Minibinder variants against a Bacteroidales helix-turn-helix domain-containing protein

The site on this Bacteroidales helix-turn-helix domain-containing protein poses a mixed chemical problem. Its helical surface sets aromatic and aliphatic side chains beside charged ones, with loop residues at either end. A binder has to cover the greasy parts without stranding polar groups away from water or a partner.

Target sequence: MEIVSIEKKTFEEMKERFGSFSQHVRELCARYRPPEKMNWMDGADVCEKLGISKRTLQTYRDRGLLPYSQINHKIYYRTEDVEAFVEAMSREMTEDE

Starting minibinder, 92 residues: GPKSFHQLFNEGLFAMTALIDKKYREGKLGDVPEMMEETAAAFVRYLKKQTKSKYFITTLGQYFLIQAKELKKEDPAAYQAAKAAVDKELAQ

In silico complex, binder last:
């Protein structure tokens, strides 16, 4: 078993370099990250994206056509589920032709 | 000559910084836990390419996680993602 002996100064420099790396990751992710946090949309966002009323959106929830989650008395939708729903709607329109 | 423990660590972090910068330029960044998972895995894979010493690879991988424990307070998901990735790569 090899034993690694590291001077205190070298150990502190390695620690500082890791800190710089992790801060760099956080800074770039924050700078790049889309405005949608946690990949969730609220009902207003969904209505705007789909061009539908809140009543129509409620119908999609009630019929199980669009998955949702309820957090703190408010309903949220995963962005990927909304996008899959849009894709499925587009294919149905194309297939009617 | 053979690279020291700290040289391998610093070169590995530089390579991970380059990886993150590339993903940023390409519009492929994920959230912090995803990026920590990917860079931690890539860090261990980089070490495996730079040295045949299983002792250095294992010790540097574990040292990466010791430093990553500071993330546990601010972003426990990022720490757990890094830990899972290092553990998986060291087991291979």
């Amino acid at each position: 078993m090899e034993i690694v002996s590291i001077e205190k100064k070298t150990f502190e420099e390695m620690k500082e370099r890791f800190g710089s790396f992790s801060q760099h990751v956080r800074e770039l992710c924050a700078r790049y990250r889309p405005p949608e946090k946690m990949n969730w949309m609220d009902g207003a966002d969904v209505c705007e994206k789909l061009g539908i009323s809140k009543r129509t959106l409620q119908t999609y929830r009630d019929r199980g056509l669009l998955p949702y989650s309820q957090i703190n008395h408010k309903i949220y939708y995963r962005t990927e589920d909304v996008e899959a729903f849009v894709e499925a709607m587009s294919r149905e329109m194309t297939e009617d032709e | 000559g053979p690279k020291s423990f700290h040289q391998l660590f610093n070169e590995g972090l530089f390579a991970m910084t380059a990886l993150i910068d590339k993903k940023y330029r390409e519009g492929k960044l994920g959230d912090v836990p995803e990026m920590m998972e990917e860079t931690a895995a890539a860090f261990v894979r980089y070490l495996k390419k730079q040295t045949k010493s299983k002792y250095f690879i294992t010790t540097l991988g574990q040292y990466f996680l010791i430093q990553a424990k500071e993330l546990k307070k601010e972003d426990p998901a990022a720490y757990q993602a890094a830990k899972a990735a290092v553990d998986k790569e060291l087991a291979q």

Every structure here, and every gain, loss or tie, is a computational estimate and not a measurement. Substitutions are always in the binder, and each candidate is built on the current lead, initially the starting design.

1. When D21L and F56K are introduced, predicted binding declines. In the lead, D21 on helix 1 hydrogen-bonds to target H24, and F56 on helix 3 grazes target E2 and V4. Leucine cannot make that bond, but the candidate has no reliable pose, and either substitution could be responsible.

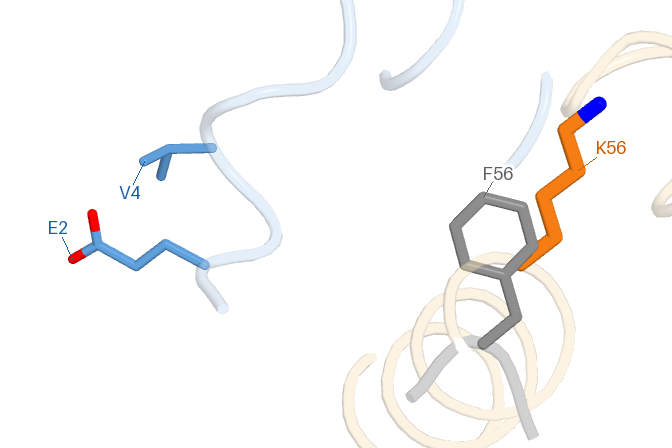
F56K near target E2 and V4, with the old side chain gray, the new one orange and target residues blue. In every panel, a dashed line is a polar contact in that particular model; some don't hold up in repeat predictions, and the text doesn't count them.

2. The G27V, T39G candidate's modelled grip is looser than before. The backbone of binder loop residue G27 bonds to target Y32, while T39 on helix 2 rests against target F21. Valine may strain the loop and glycine gives up packing, though no trustworthy pose confirms either effect.

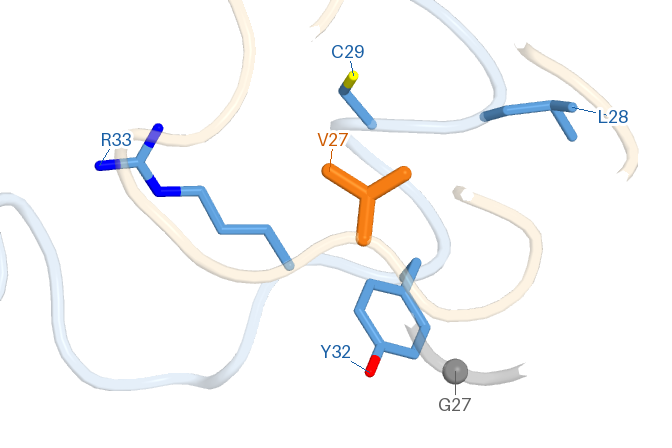
G27V, laid onto the earlier pose, with target L28, C29, Y32 and R33.

3. Together, L29V and G30I are predicted to destabilize the complex. In the binder loop, L29 lies against target L28, C29 and Y32, and G30 just reaches target C29. The new placement is uncertain; shorter reach and a stiffer loop are both plausible costs.

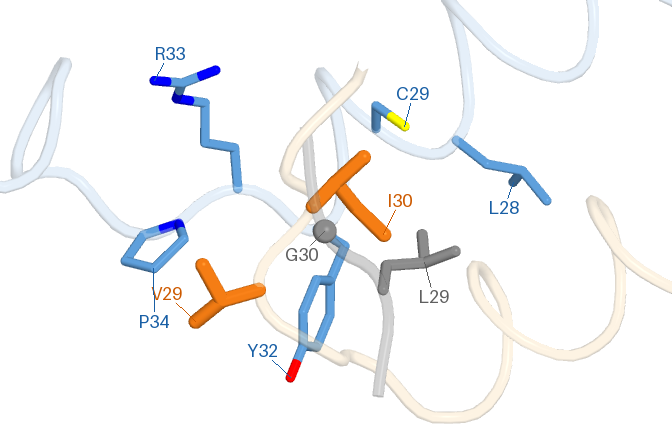
L29V and G30I, laid onto the earlier pose, with target L28, C29, Y32, R33 and P34.

4. Incorporating T17D is expected to reduce affinity. The threonine, on helix 1, only brushes target F21 and H24. The aspartate cannot be placed with confidence, so the contacts do not explain the decline.

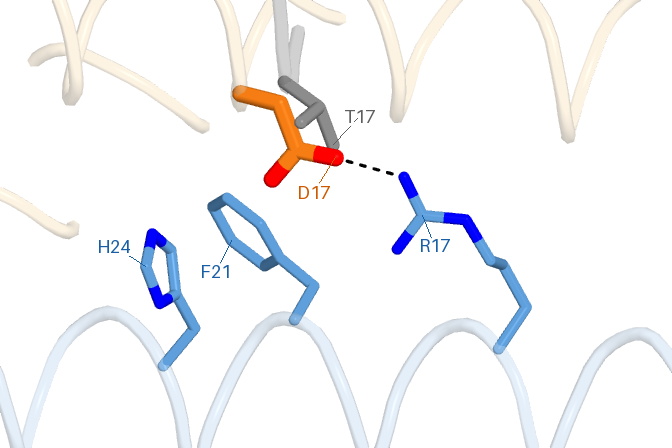
T17D with target R17, F21 and H24.

5. H6Q with I20H versus the current lead: the predicted advantage goes to the lead. On helix 1, H6 meets target T10 and M14, and I20 meets target V25 and L28. A polar ring may suit that aliphatic pair poorly, but the candidate lacks a dependable pose and the two effects cannot be separated.

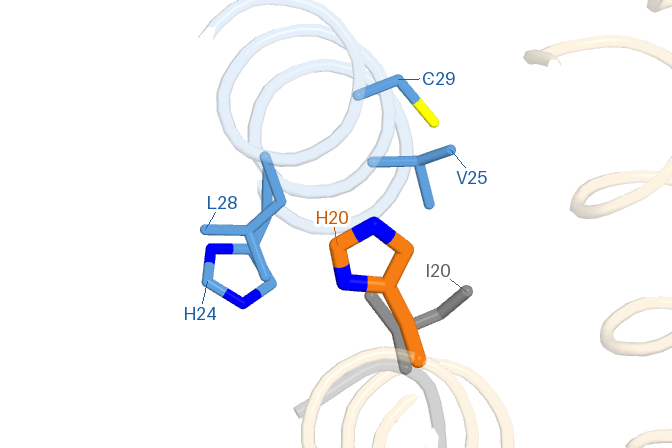
I20H, laid onto the earlier pose, with target H24, V25, L28 and C29.

6. When N10T is introduced, computed binding declines, and the starting design remains the lead. N10 on helix 1 lies against target R17 and hydrogen-bonds to it. The shorter, branched threonine may fit less well, although its bound arrangement is unresolved.

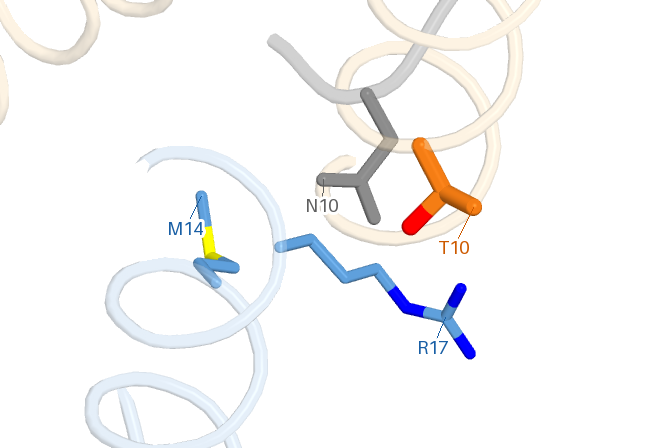
N10T with target M14 and R17.

7. The T17D, Q67F candidate's predicted grip is far tighter, and it becomes the current lead. On helix 3, Q67 touches target K15 and F18; F67 keeps both and adds target F11 and M14. Binder D17 replaces threonine's glancing contacts with a salt bridge to target R17 and packing against target H24. Elsewhere, binder L13 gains a backbone hydrogen bond to target R17, while binder E74 loses its salt bridge to target R26. Only Q67F distinguishes this candidate from candidate 4, so the phenyl ring probably drives the gain by covering a hydrophobic patch. Whether the aspartate now helps is unclear.

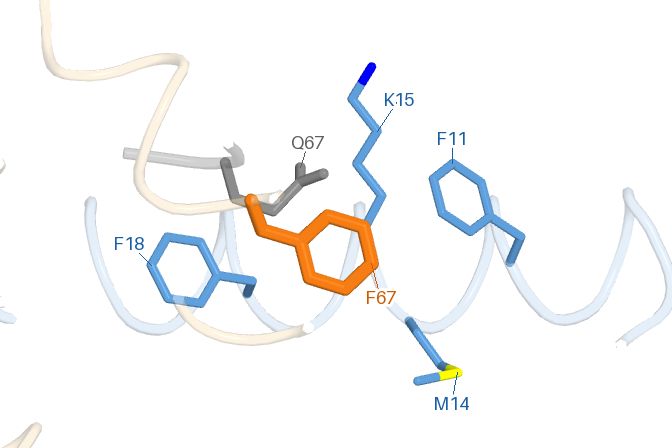
Q67F with target F11, M14, K15 and F18.

8. F67W greatly destabilizes the modelled complex. Tryptophan meets the same target residues as phenylalanine: F11, M14, K15 and F18. Helix 1 contacts shift, however, with H6 leaving target T10 and L13 losing its bond to target R17. The larger indole may crowd the interface, though the contacts hardly explain so large a drop.

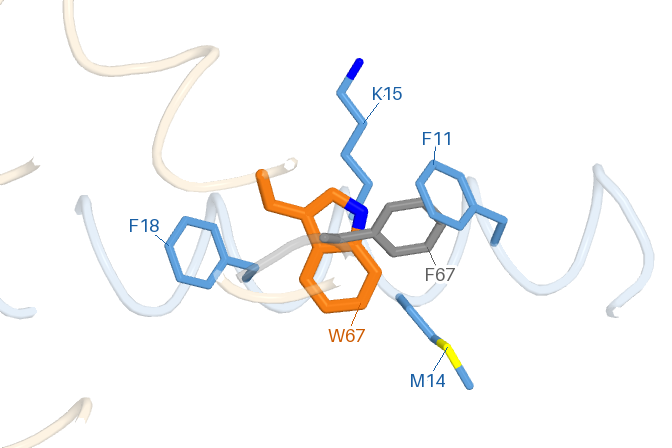
F67W with target F11, M14, K15 and F18.

9. Incorporating D21E and F64D is expected to reduce affinity sharply. The lead's D21 bonds to target H24, and its F64, on helix 3, sits against target F18 and F21. No credible pose emerges. A carboxylate facing those rings is a likely penalty, but the longer acid at binder position 21 may contribute.

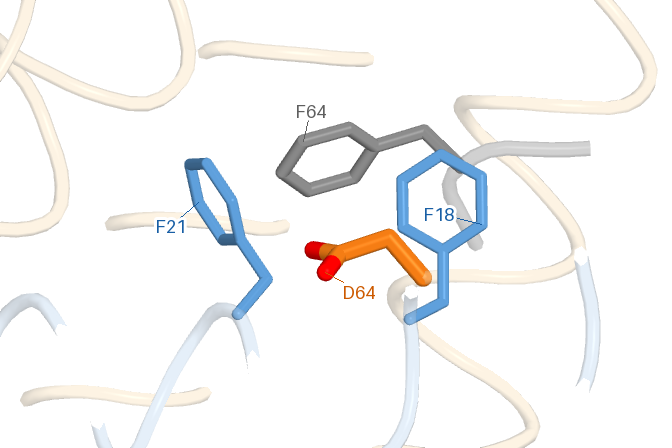
F64D with target F18 and F21.

10. D21I with G27Y versus the current lead: a large predicted advantage to the lead. Isoleucine cannot reproduce aspartate's bond to target H24, and tyrosine may distort the loop whose backbone bonds to target Y32. With the pose uncertain, both explanations remain inferences.

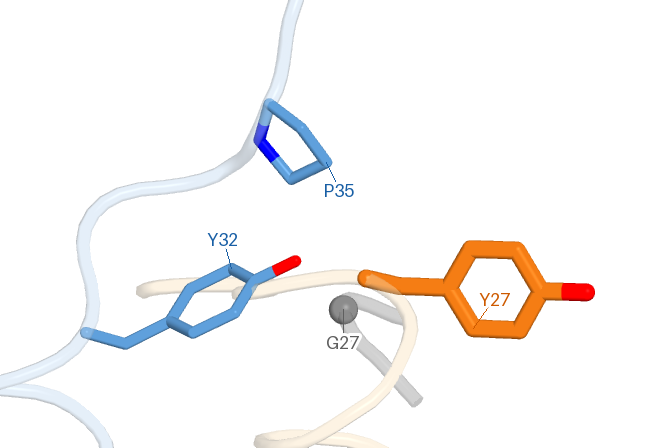
G27Y, laid onto the earlier pose, with target Y32 and P35.

11. When Y24N is introduced, predicted binding declines. The tyrosine on helix 1 spans target L28 and Y32, whereas asparagine reaches only the leucine. Binder L29 also loses touch with target C29, suggesting that the ring supports packing around this end of the site.

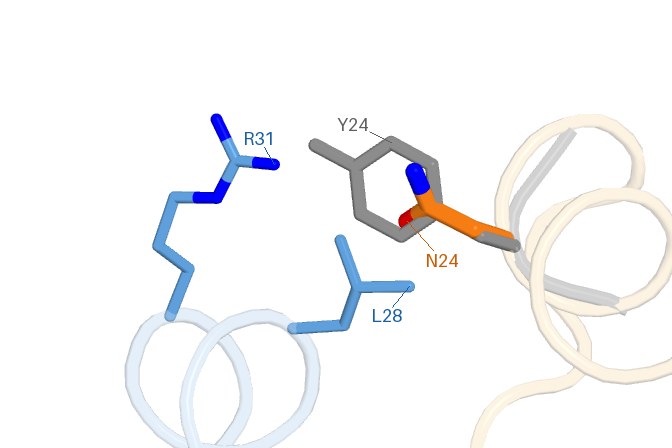
Y24N, with the old binder laid onto the new pose, beside target L28 and R31.

12. The F14D, D17N candidate's computed grip is about as tight as before, and the lead stays. On helix 1, F14 scarcely reaches target R17, while D14 forms a salt bridge with it. Binder N17 gives up aspartate's bridge to that arginine and only skims target R17, F21 and H24. One ion pair may simply stand in for the other.

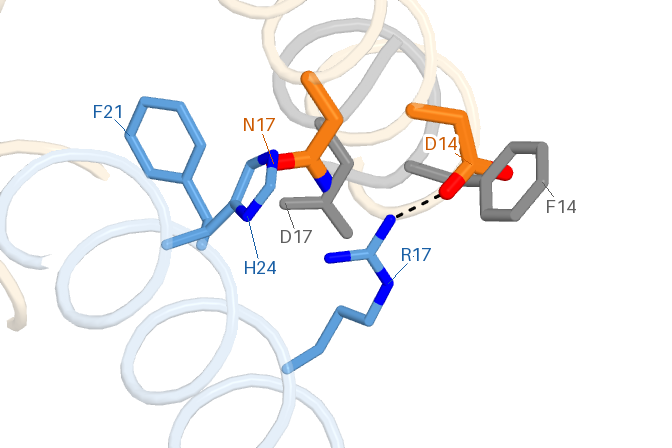
D17N and F14D with target R17, F21 and H24.

13. D21N leaves the predicted stability of the complex essentially unchanged and is not carried forward. The amide keeps the acid's hydrogen bond to target H24, which suggests that this helix 1 position does not need a charge.

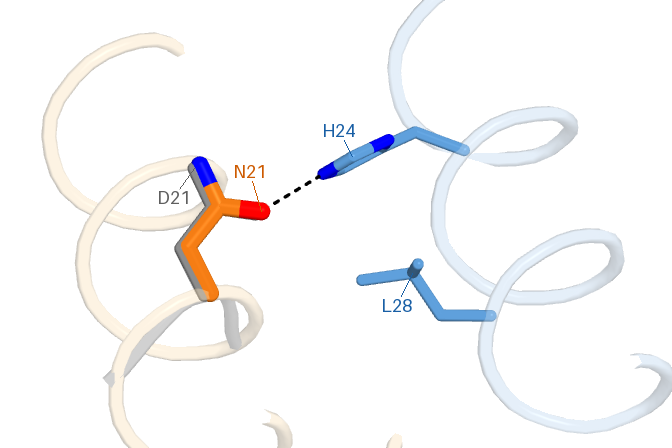
D21N, with the old binder laid onto the new pose, beside target H24 and L28.

14. Incorporating F14D and M16A is expected to boost affinity, and both pass into the current lead. Binder D14 turns a marginal contact into a salt bridge with target R17, this time with binder D17 retained. Nearby on helix 1, A16 still touches target F21, as methionine does. Paired acids around the arginine may outweigh its lost contacts with binder N10 and the L13 backbone, but neither substitution is tested alone.

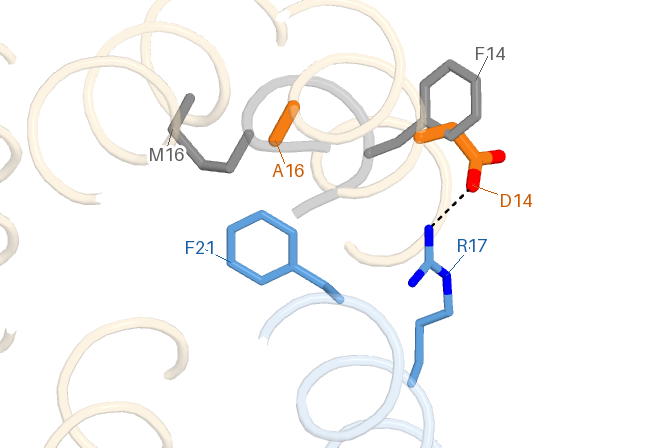
M16A and F14D with target R17 and F21.

15. D21Q with F64D versus the current lead: the computed advantage lies heavily with the lead. Binder Q21 touches target H24 without the former hydrogen bond, although binder D17 picks one up. Binder D64 loses target F21 and barely reaches target F18, while binder T59 and Y63 lose hold of target V4. Lost aromatic packing would fit candidate 9 too, but both candidates also alter position 21.

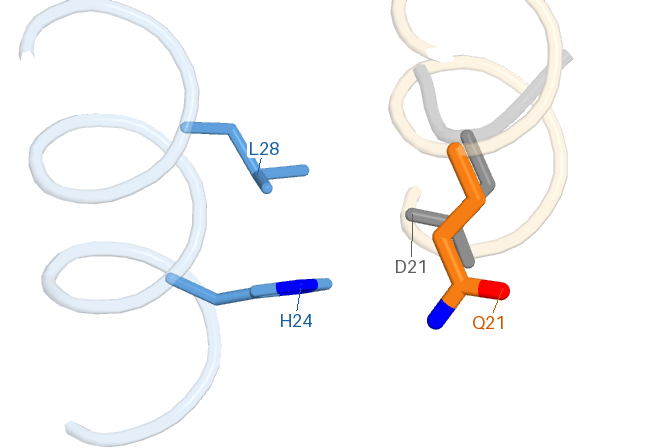
D21Q with target H24 and L28.

16. When T59S is introduced, predicted binding improves, making this the current lead. Threonine on helix 3 rests against target V4; serine touches both I3 and V4 of the target and hydrogen-bonds to the V4 backbone. Binder Y55 also gains bonds to the backbone of both residues. Removing the methyl group may let the target's N-terminal loop settle where its peptide groups find partners.

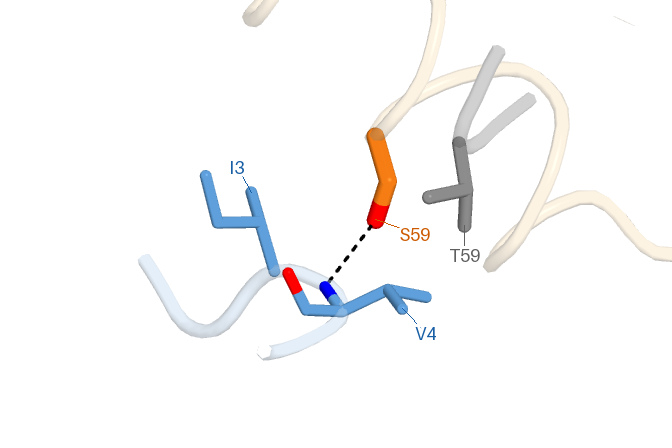
T59S with target I3 and V4.

17. The A68Q candidate's modelled grip is neither appreciably tighter nor looser, so alanine stays. Either side chain on helix 3 contacts target F18. Added packing from binder F9 and L71 around that ring may be offset as binder M36 and I66 lose target V25 and F11, respectively.

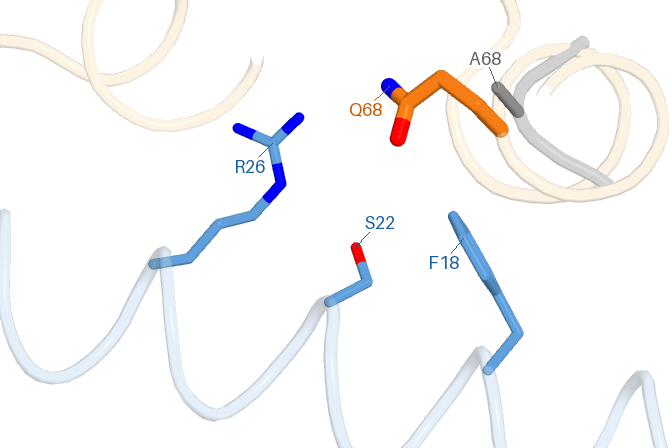
A68Q with target F18, S22 and R26.

18. Together, F5T and L29W are predicted to destabilize the complex. On helix 1, T5 keeps target V4 and I6 but loses phenylalanine's reach to target M14. In the loop, W29 keeps target L28 and Y32 and bonds to the former's backbone, but gives up target C29. Binder G27 also loses its bond to target Y32. Either substitution could account for the decline.

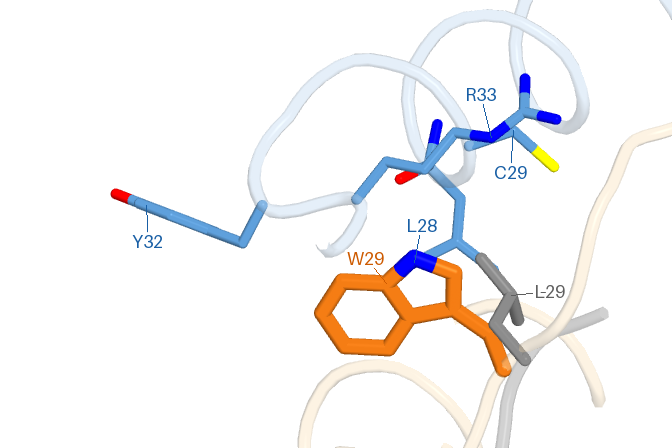
L29W with target L28, C29, Y32 and R33.

The best design overall is candidate 16, carrying F14D, M16A, T17D, T59S and Q67F. Its interface is confidently modelled, and its predicted binding is far better than the starting design's.

Final sequence: GPKSFHQLFNEGLDAADALIDKKYREGKLGDVPEMMEETAAAFVRYLKKQTKSKYFITSLGQYFLIFAKELKKEDPAAYQAAKAAVDKELAQ

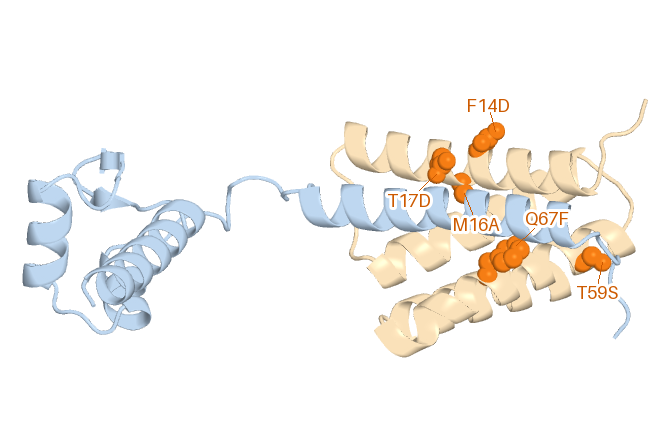
The whole final complex, with the target pale blue, the binder pale orange and side chains that differ from the start as orange spheres.

The predictions favor a binder that covers target F11, M14, F18 and F21 with well-fitted aromatic rings. Phenylalanine at binder position 67 has the clearest support, with less direct evidence for F64. At one end, binder Y24 and L29 cover target L28 and Y32, beside a loop glycine at 27. At the other, a small hydroxyl side chain at binder position 59 joins Y55 and Y63 in bonding to the target backbone. Along the polar edge, the favored design offers aspartates at 14 and 17 to target R17, together with alanine at 16, while either aspartate or asparagine at 21 serves target H24.

The predictions argue against tryptophan at binder position 67, asparagine at 24, threonine at 10, and T17D on its own in the starting design. Paired substitutions also suggest avoiding a charge at 64, hydrophobic residues at 21 and bulky replacements for the loop glycines.